Target, insulin-like growth factor-binding protein-like 1 from Sauria (possibly a single domain): GRSYSSVCALHLHSWRAVHAGRERVRKTHDGECKLAPAIVVPPKWIHNVTGAQVYLSCEVKAVPTPIITWKKVTESPKGVKLLEDLPGDRVNMAIQVRGGPSKHESTGWVLINPLTKEDEGVYQCHATNMVGETQAEGNIKVLEHSKNKKSHFPGSEDRN

Starting antibody Fv: VH: EVQLQQSGPELEKPGASVKISCKASGYNFTLFDMNWVKQSNGKSLEWIGNILVMIELISYNQKFKGRATLTVDKSSSTAYMQLKSLTSEDSAVYYCARSSENGQRFDYWGQGTTLTVSS VL: DIQMTQSPASLSASVGETVTITCRASKNVNYLVAWYQQKQGKSPQLLVYNAKKLEEGVPSRFSGSGSGTQFSLKINSLQPEDFGSYYCQHVFYDPSTFGGGTKLEIK

Predicted structure:
């Protein structure tokens, strides 16, 4: 049987014509169409105050279903950019992944509660399957919590 | 220490509904998924679904869609599973289980809630 | 749905023996497989995740292996507390599914 070959050939032809140097769909030796990961909805650039609950999301199309992971871009004392796998040791952060409405889509999240100044920065969504890999970046900007009702300057309260 | 404390055993008639609770403590409830698992005859394990607590996003196993309802109360750190239109095939032990911080395992489980459905 | 076919369904062994339980996924699940132990009357407890990683506090006599579609849990030098039921699970995509279980009994 070659029933998948005709459907696969149609999709392969359409996609290959657009991206000859970056092939995202190919037929494997087992006759199934495969799709390299493509980020359909990249992580957003958001801002919020310390103490807030926030998340970033990343929606990926891939066949077979991709592995989605998250990294944070950090800097060494020498200014060299480093990629840190999330969540690491962070107690205020978790990573979750779900398949989408169809088996060809997956969504990954970085969830943060409470947001701290240390959470500010660039976040990368990484997607990988047997065919290929891709990534996209989002950003979290952290603002100082302006609703501190107590005008609590350590010097003014500690003078007692 | 992480703990998941479920509500006690339930006896119900066919056609009734039941709502099982799972109170979480010892961790930041909103950061994690809460999963529900059915164990039949002390052996077979079936994933019912889960809820991503922060955004209340729910995924159901198709087998249970339309009969199971997953909810949370963030203020009390409690997850709920409601099962309606009960039959004798729903007699089982039901567990809540937390997904780990990276979603790769169920690292903590409740003690289980036994449901008996009989006429 | 991805089916997890676990074998054997039951296994008898003596303290000190080494046993291996296998799990076969109907489709590639990469390394996203976990193993659980369930003692009679208790909830499942995590042993291994990502096919090969031991959960904190699990004795080193437990080891997991495999990727793709073939996975194994090995228990070296069985101890009295190791008897019970074992389950594999994939967490690759929804629905997550479990193997049928292996009941490990003392010979």
């Amino acid at each position: 049987g070659r029933s998948y070959s005709s459907v696969c050939a149609l999709h392969l032809h359409s996609w290959r014509a657009v991206h000859a140097g970056r092939e995202r769909v190919r037929k494997t030796h087992d006759g199934e169409c495969k799709l390299a990961p493509a980020i359909v909805v990249p992580p957003k650039w958001i801002h919020n105050v310390t103490g807030a609950q926030v998340y970033l999301s990343c929606e990926v199309k891939a066949v077979p279903t991709p592995i989605i992971t998250w990294k944070k871009v950090t800097e060494s004392p020498k200014g060299v950019k480093l990629l840190e796998d999330l969540p690491g040791d962070r107690v205020n952060m978790a990573i979750q992944v779900r398949g989408g409405p169809s088996k060809h889509e997956s969504t990954g999240w970085v969830l943060i509660n409470p947001l701290t100044k240390e959470d500010e920065g660039v976040y990368q969504c990484h997607a990988t399957n047997m065919v290929g890999e891709t990534q996209a970046e989002g950003n979290i900007k952290v603002l100082e919590h302006s609703k501190n009702k107590k005008s609590h300057f350590p010097g003014s309260e500690d003078r007692n | 220490e992480v703990q998941l404390q479920q509500s006690g055993p339930e006896l119900e008639k066919p056609g009734a509904s039941v709502k099982i609770s799972c109170k979480a403590s010892g961790y930041n409830f909103t950061l994690f998924d809460m999963n529900w698992v059915k164990q039949s005859n002390g052996k077979s394990l079936e994933w019912i679904g889960n809820i991503l607590v922060m955004i209340e996003l729910i995924s159901y196993n198709q087998k249970f869609k339309g009969r199971a309802t997953l909810t949370v109360d963030k203020s009390s750190s409690t997850a709920y599973m409601q099962l309606k239109s009960l039959t004798s095939e729903d007699s089982a032990v039901y567990y809540c289980a937390r997904s780990s911080e990276n979603g790769q395992r169920f690292d903590y489980w409740g003690q289980g809630t036994t449901l008996t459905v009989s006429s | 749905d991805i089916q997890m076919t676990q074998s054997p369904a039951s296994l008898s062994a003596s303290v000190g023996e080494t046993v291996t339980i296998t799990c076969r996924a109907s489709k590639n699940v990469n390394y996203l497989v976990a193993w659980y132990q369930q003692k009679q009357g208790k909830s499942p407890q995590l042993l291994v995740y990502n096919a090969k990683k031991l959960e904190e506090g699990v004795p080193s006599r437990f080891s997991g292996s495999g990727s793709g579609t073939q996975f194994s849990l090995k228990i070296n030098s069985l101890q009295p507390e190791d008897f019970g039921s074992y389950y594999c699970q994939h967490v690759f995509y929804d629905p997550s599914t479990f193997g049928g279980g292996t009941k490990l009994e003392i010979k």

The prefixes H: and L: mark the antibody's heavy and light chains, each numbered sequentially, and residues without a prefix belong to the target. The site is mostly β-strand, covering V54, Y55, I67, M93 to G99, W109, L111 and I112, with loop residues such as Q53, T65, N92 and N113 around it. All structures and binding outcomes described here are computed predictions, not measurements.

At the start, CDR-H1 lies against N92, M93 and L111 to N113 and forms a salt bridge with R98. CDR-H2 covers Y55, W109 and L111, CDR-H3 makes backbone hydrogen bonds to I95 and Q96, and the light chain meets T65 and I67. Each design is compared with the template, the best design up to that point.

## Design 1: H:S100

Changing S to P at position H:100, in CDR-H3, makes predicted binding weaker. The serine backbone hydrogen-bonds to Q96, whereas proline only grazes it. Proline lacks an amide hydrogen and restricts the backbone, which may explain the loss. H:N102 gains bonds to Q96 and V97, but L:F92 and L:Y93 leave T65. The template stays.

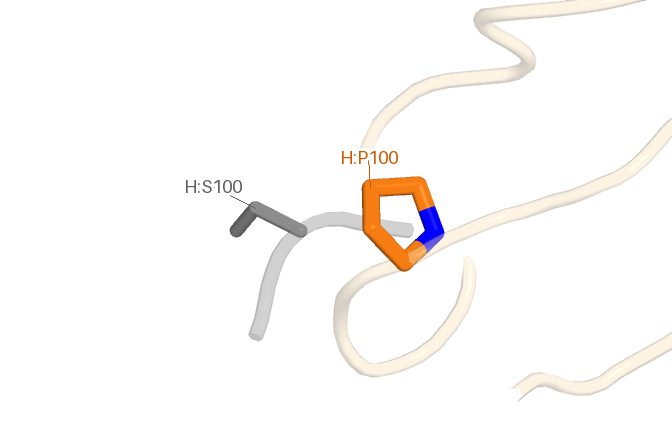
S to P at H:100, with no target residue near enough to draw; close-ups show the old side chain in gray, the new one in orange and target residues in blue. In every panel, a dashed line is a polar contact in that particular model; the text goes by what most predictions agree on, which may be fewer bonds.

## Design 2: H:L52

With L to V at position H:52, in CDR-H2, the design ranks worse. Leucine rests against Q96, W109 and L111, while the shorter valine loses W109 and only brushes Q96, R98 and L111. The position seems to need leucine's nonpolar reach. The light chain also trades contact with T65 for P101. The change is dropped.

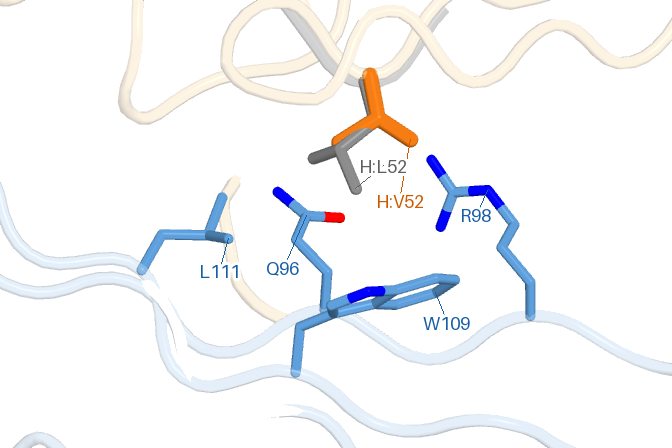
L to V at H:52, with target Q96, R98, W109 and L111.

## Design 3: L:Y93

Y to E at position L:93, in CDR-L3, is predicted to bind better. Tyrosine lies against T65, yet glutamate holds no steady target contact, so local contacts do not explain the gain. Elsewhere, H:I55 reaches L111, and H:N102 settles against V97 and hydrogen-bonds to its backbone, while H:M54 leaves Q53 and L:F92 leaves T65. The benefit may come from this resettling. This design becomes the template.

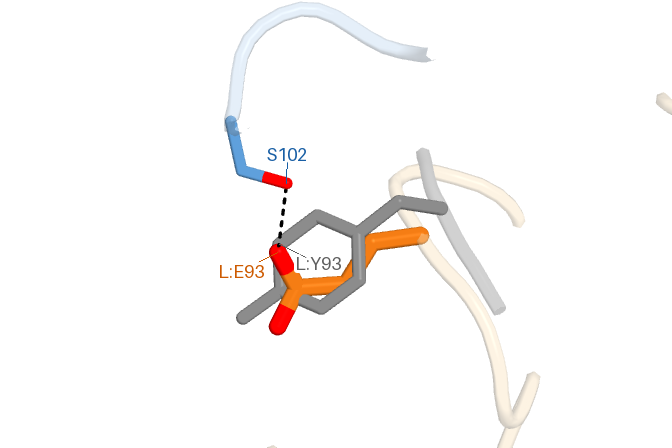
Y to E at L:93, with the old binder laid onto the new pose and target S102 drawn.

## Design 4: H:E101

Replacing E with S at position H:101, in CDR-H3, gives weaker predicted binding. The glutamate has no lasting target contact in the current template, and serine merely skims I95 and Q96. The contacts offer no clear reason for the decline, and glutamate is retained.

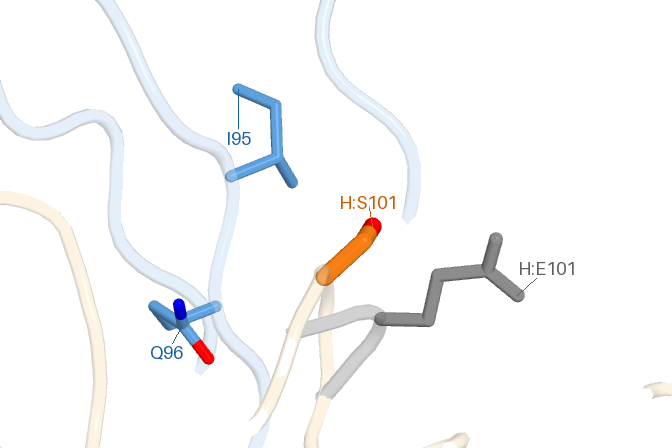
E to S at H:101, with target I95 and Q96.

## Design 5: H:I55

The change of I to V at position H:55, in CDR-H2, ranks about the same. Valine keeps isoleucine's contacts with Y55 and W109 and gives up L111. A smaller β-branched side chain apparently covers the aromatic pair well enough, and the L111 contact seems dispensable. The template keeps isoleucine.

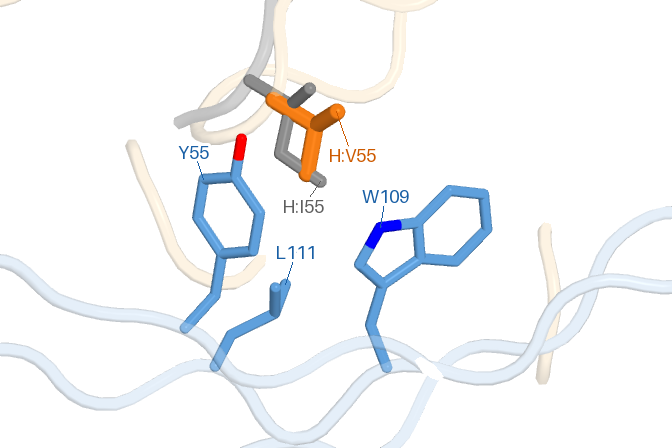
I to V at H:55, with target Y55, W109 and L111.

## Design 6: H:N28

N to D at position H:28, in CDR-H1, is expected to give a much weaker binder. Asparagine hydrogen-bonds to both the side chain and the backbone of N113, and aspartate keeps only the side-chain bond. The two are similar in shape, but aspartate is charged and lacks the amide donor, which is probably what the N113 backbone needs. Asparagine stays.

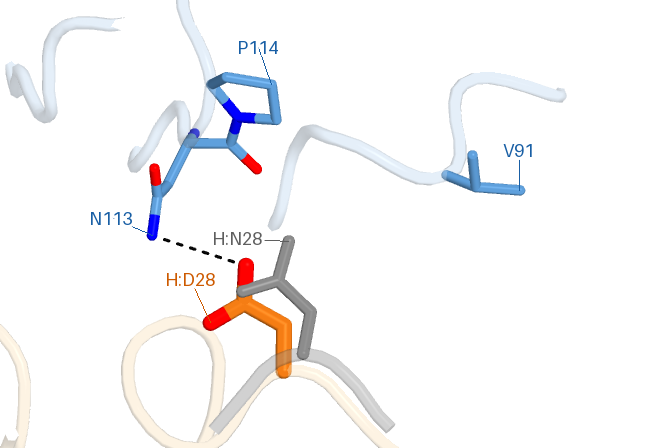
N to D at H:28, with target V91, N113 and P114.

## Design 7: H:N102

After N to I at position H:102, in CDR-H3, predicted binding is far weaker. Asparagine sits against V97 and hydrogen-bonds to its backbone. Isoleucine has no polar side-chain group and makes only glancing contact with I95, so the likely cost is a lost hold on the strand. A new H:L31 backbone bond to Q96 and contact between H:L52 and R98 do not compensate. The template is unchanged.

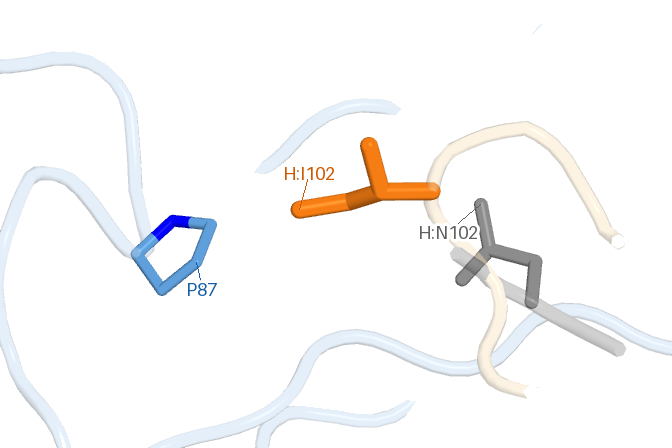
N to I at H:102, with the old binder laid onto the new pose and target P87 drawn.

## Design 8: H:L31

With L to R at position H:31, in CDR-H1, the design ranks far worse. Leucine nestles among N92, M93, A94, L111 and I112, whereas the arginine variant cannot be placed reliably on the target. A long, charged side chain is plausibly a poor match for this largely nonpolar patch. The change is discarded.

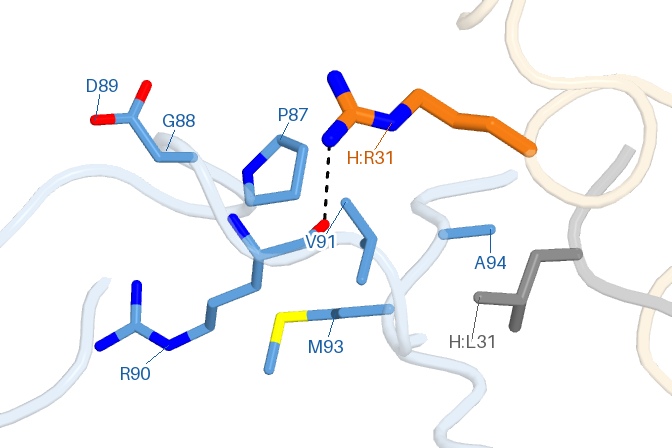
L to R at H:31, with target P87 to V91, M93 and A94.

## Design 9: H:I55

Changing I to L at position H:55 is predicted to make the Fv bind much more weakly. Like valine, leucine keeps Y55 and W109 and loses L111, so its own contacts do not account for the result. Elsewhere, H:N28 loses its bond to the N113 side chain and H:N102 its bond to V97, despite new backbone bonds to I95 and Q96. Isoleucine and valine both branch at the β-carbon, and leucine's different shape may shift the fit. Isoleucine remains.

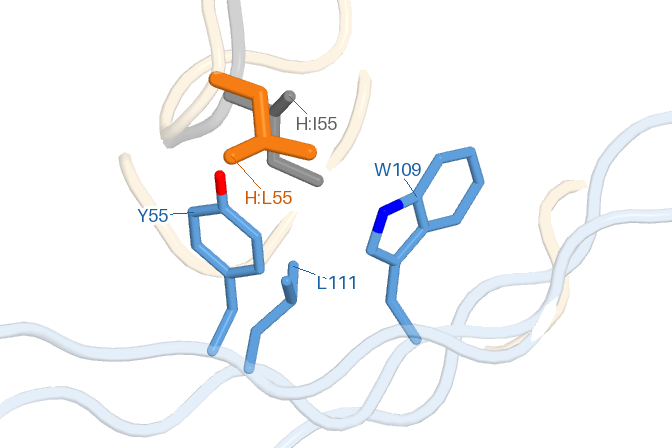
I to L at H:55, with target Y55, W109 and L111.

## Design 10: H:L31

L to Y at position H:31 also yields a far weaker predicted binder. The binding geometry becomes uncertain, so no contacts can be assigned to the tyrosine. Its rigid ring may be too bulky for the space that leucine fills between M93 and L111, which suggests that hydrophobic surface alone is insufficient. The template stands.

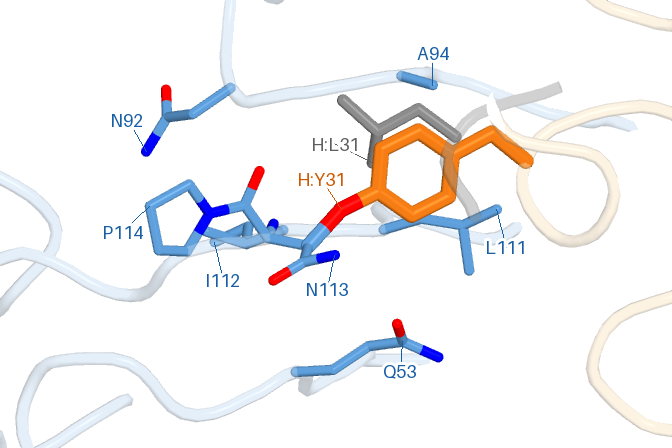
L to Y at H:31, with target Q53, N92, A94 and L111 to P114.

## Design 11: H:L31

For L to N at position H:31, predicted binding is much weaker. Asparagine is close to leucine in size but polar, and again no dependable binding geometry emerges. Together, the arginine, tyrosine and asparagine variants suggest that this patch requires both moderate size and nonpolar character. Leucine is kept.

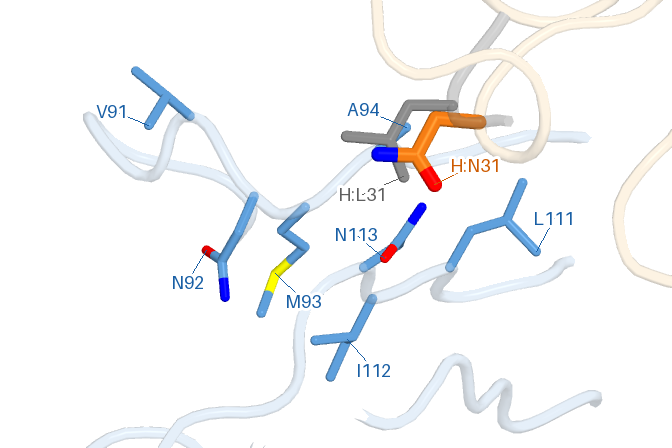
L to N at H:31, with target V91 to A94 and L111 to N113.

## Design 12: H:G103

G to A at position H:103, in CDR-H3, is predicted to bind worse. Glycine lightly touches Q96 and R98, and alanine only Q96. H:N28 also loses its bond to the N113 side chain. With so little direct contact, the cost may lie in a loop conformation that glycine adopts more easily. The change is not carried forward.

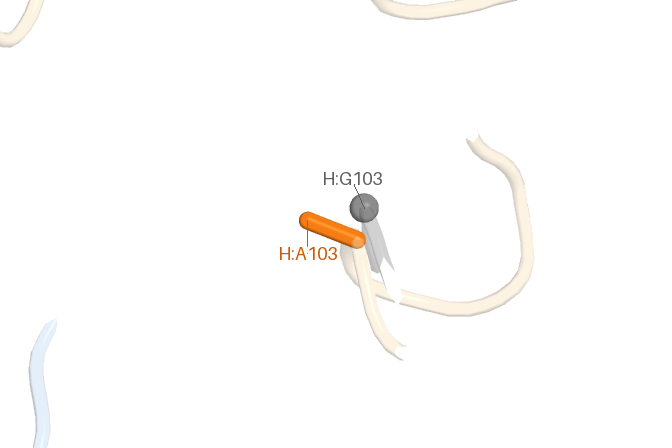
G to A at H:103, with no target residue near enough to draw.

## Design 13: H:D33

With D to K at position H:33, in CDR-H1, the design is predicted to bind more tightly. Aspartate forms a salt bridge with R98, whereas lysine lies along Q96 and hydrogen-bonds to the V97 backbone, a partner that H:N102 gives up. Lysine's length and terminal donor appear to be worth more here than the charge pair. H:L31 also gains a backbone bond to Q96 and trades A94 for N113, and H:L52 picks up L111 as H:I55 releases it. This design becomes the template, carrying L:E93 with it.

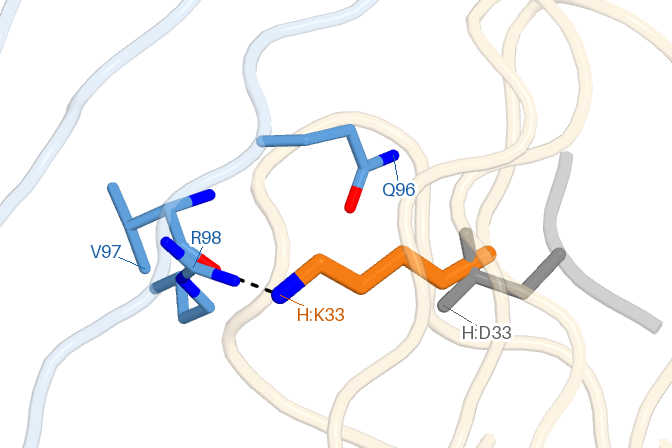
D to K at H:33, with target Q96, V97 and R98.

## Design 14: H:L57

Changing L to M at position H:57, in CDR-H2, leaves predicted binding essentially unchanged. Both side chains lie against R98 and W109. Either nonpolar chain seems able to cover this surface, and the template retains leucine.

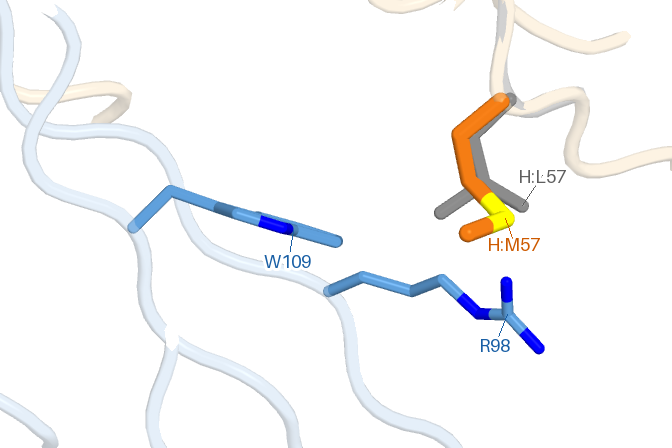
L to M at H:57, with target R98 and W109.

## Design 15: H:L52

L to N at position H:52 ranks far worse. Asparagine hydrogen-bonds to Q96 but gives up leucine's close fit against Q96, W109 and L111. The losses spread: H:M54 leaves Y55, H:S100 loses its bond to Q96, and H:N28 its bond to the N113 side chain. As with valine, reduced nonpolar coverage is the likely cause. Leucine stays.

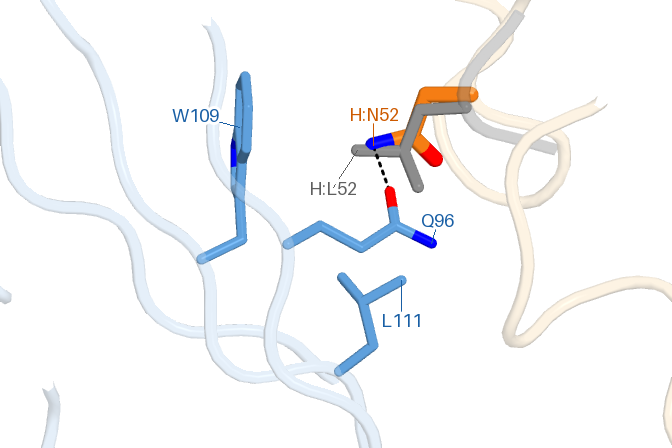
L to N at H:52, with target Q96, W109 and L111.

## Design 16: H:S59

S to W at position H:59, in CDR-H2, makes no clear difference to predicted binding. Serine hardly reaches R98, while tryptophan rests against it. The large ring is accommodated, but the added contact brings no evident benefit, and serine is kept.

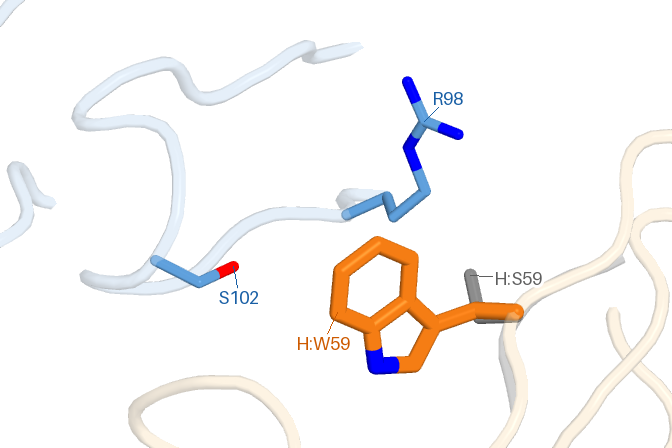
S to W at H:59, with target R98 and S102.

## The resulting design

The best design overall is design 13, which combines Y to E at position L:93 with D to K at position H:33. It ranks far better than the start, and its interface is predicted with confidence. In this complex L:E93 does engage the target, hydrogen-bonding to T65 and touching P101, while L:D94 pairs with the G99 backbone.

Final sequence: VH: EVQLQQSGPELEKPGASVKISCKASGYNFTLFKMNWVKQSNGKSLEWIGNILVMIELISYNQKFKGRATLTVDKSSSTAYMQLKSLTSEDSAVYYCARSSENGQRFDYWGQGTTLTVSS VL: DIQMTQSPASLSASVGETVTITCRASKNVNYLVAWYQQKQGKSPQLLVYNAKKLEEGVPSRFSGSGSGTQFSLKINSLQPEDFGSYYCQHVFEDPSTFGGGTKLEIK

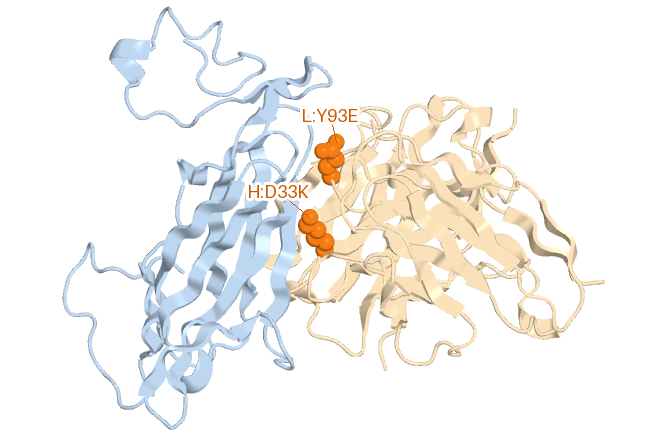
The whole final complex, with the target in pale blue, the binder in pale orange and the side chains that differ from the start as orange spheres.

## What the target wants

The predictions favor leucine at H:31, against M93, L111 and I112, and at H:52, against Q96, W109 and L111. Beside Y55 and W109 they favor a β-branched residue at H:55, either isoleucine or valine. H:57 accepts leucine or methionine, and extra bulk at H:59 adds nothing apparent.

The favored polar contacts often involve the target's backbone: asparagine at H:28 for N113, and lysine at H:33 for V97 in preference to a salt bridge with R98. CDR-H3, alongside I95 to V97, does best with its original S100, E101, N102 and G103 on the H: chain. At L:93, glutamate is preferred to tyrosine.

The changes to avoid are charged, polar or aromatic residues at H:31, shorter or polar ones at H:52, leucine at H:55, aspartate at H:28, and proline at H:100 or isoleucine at H:102. In these models, even a substitution that looks conservative can be costly when it removes a donor or alters side-chain branching.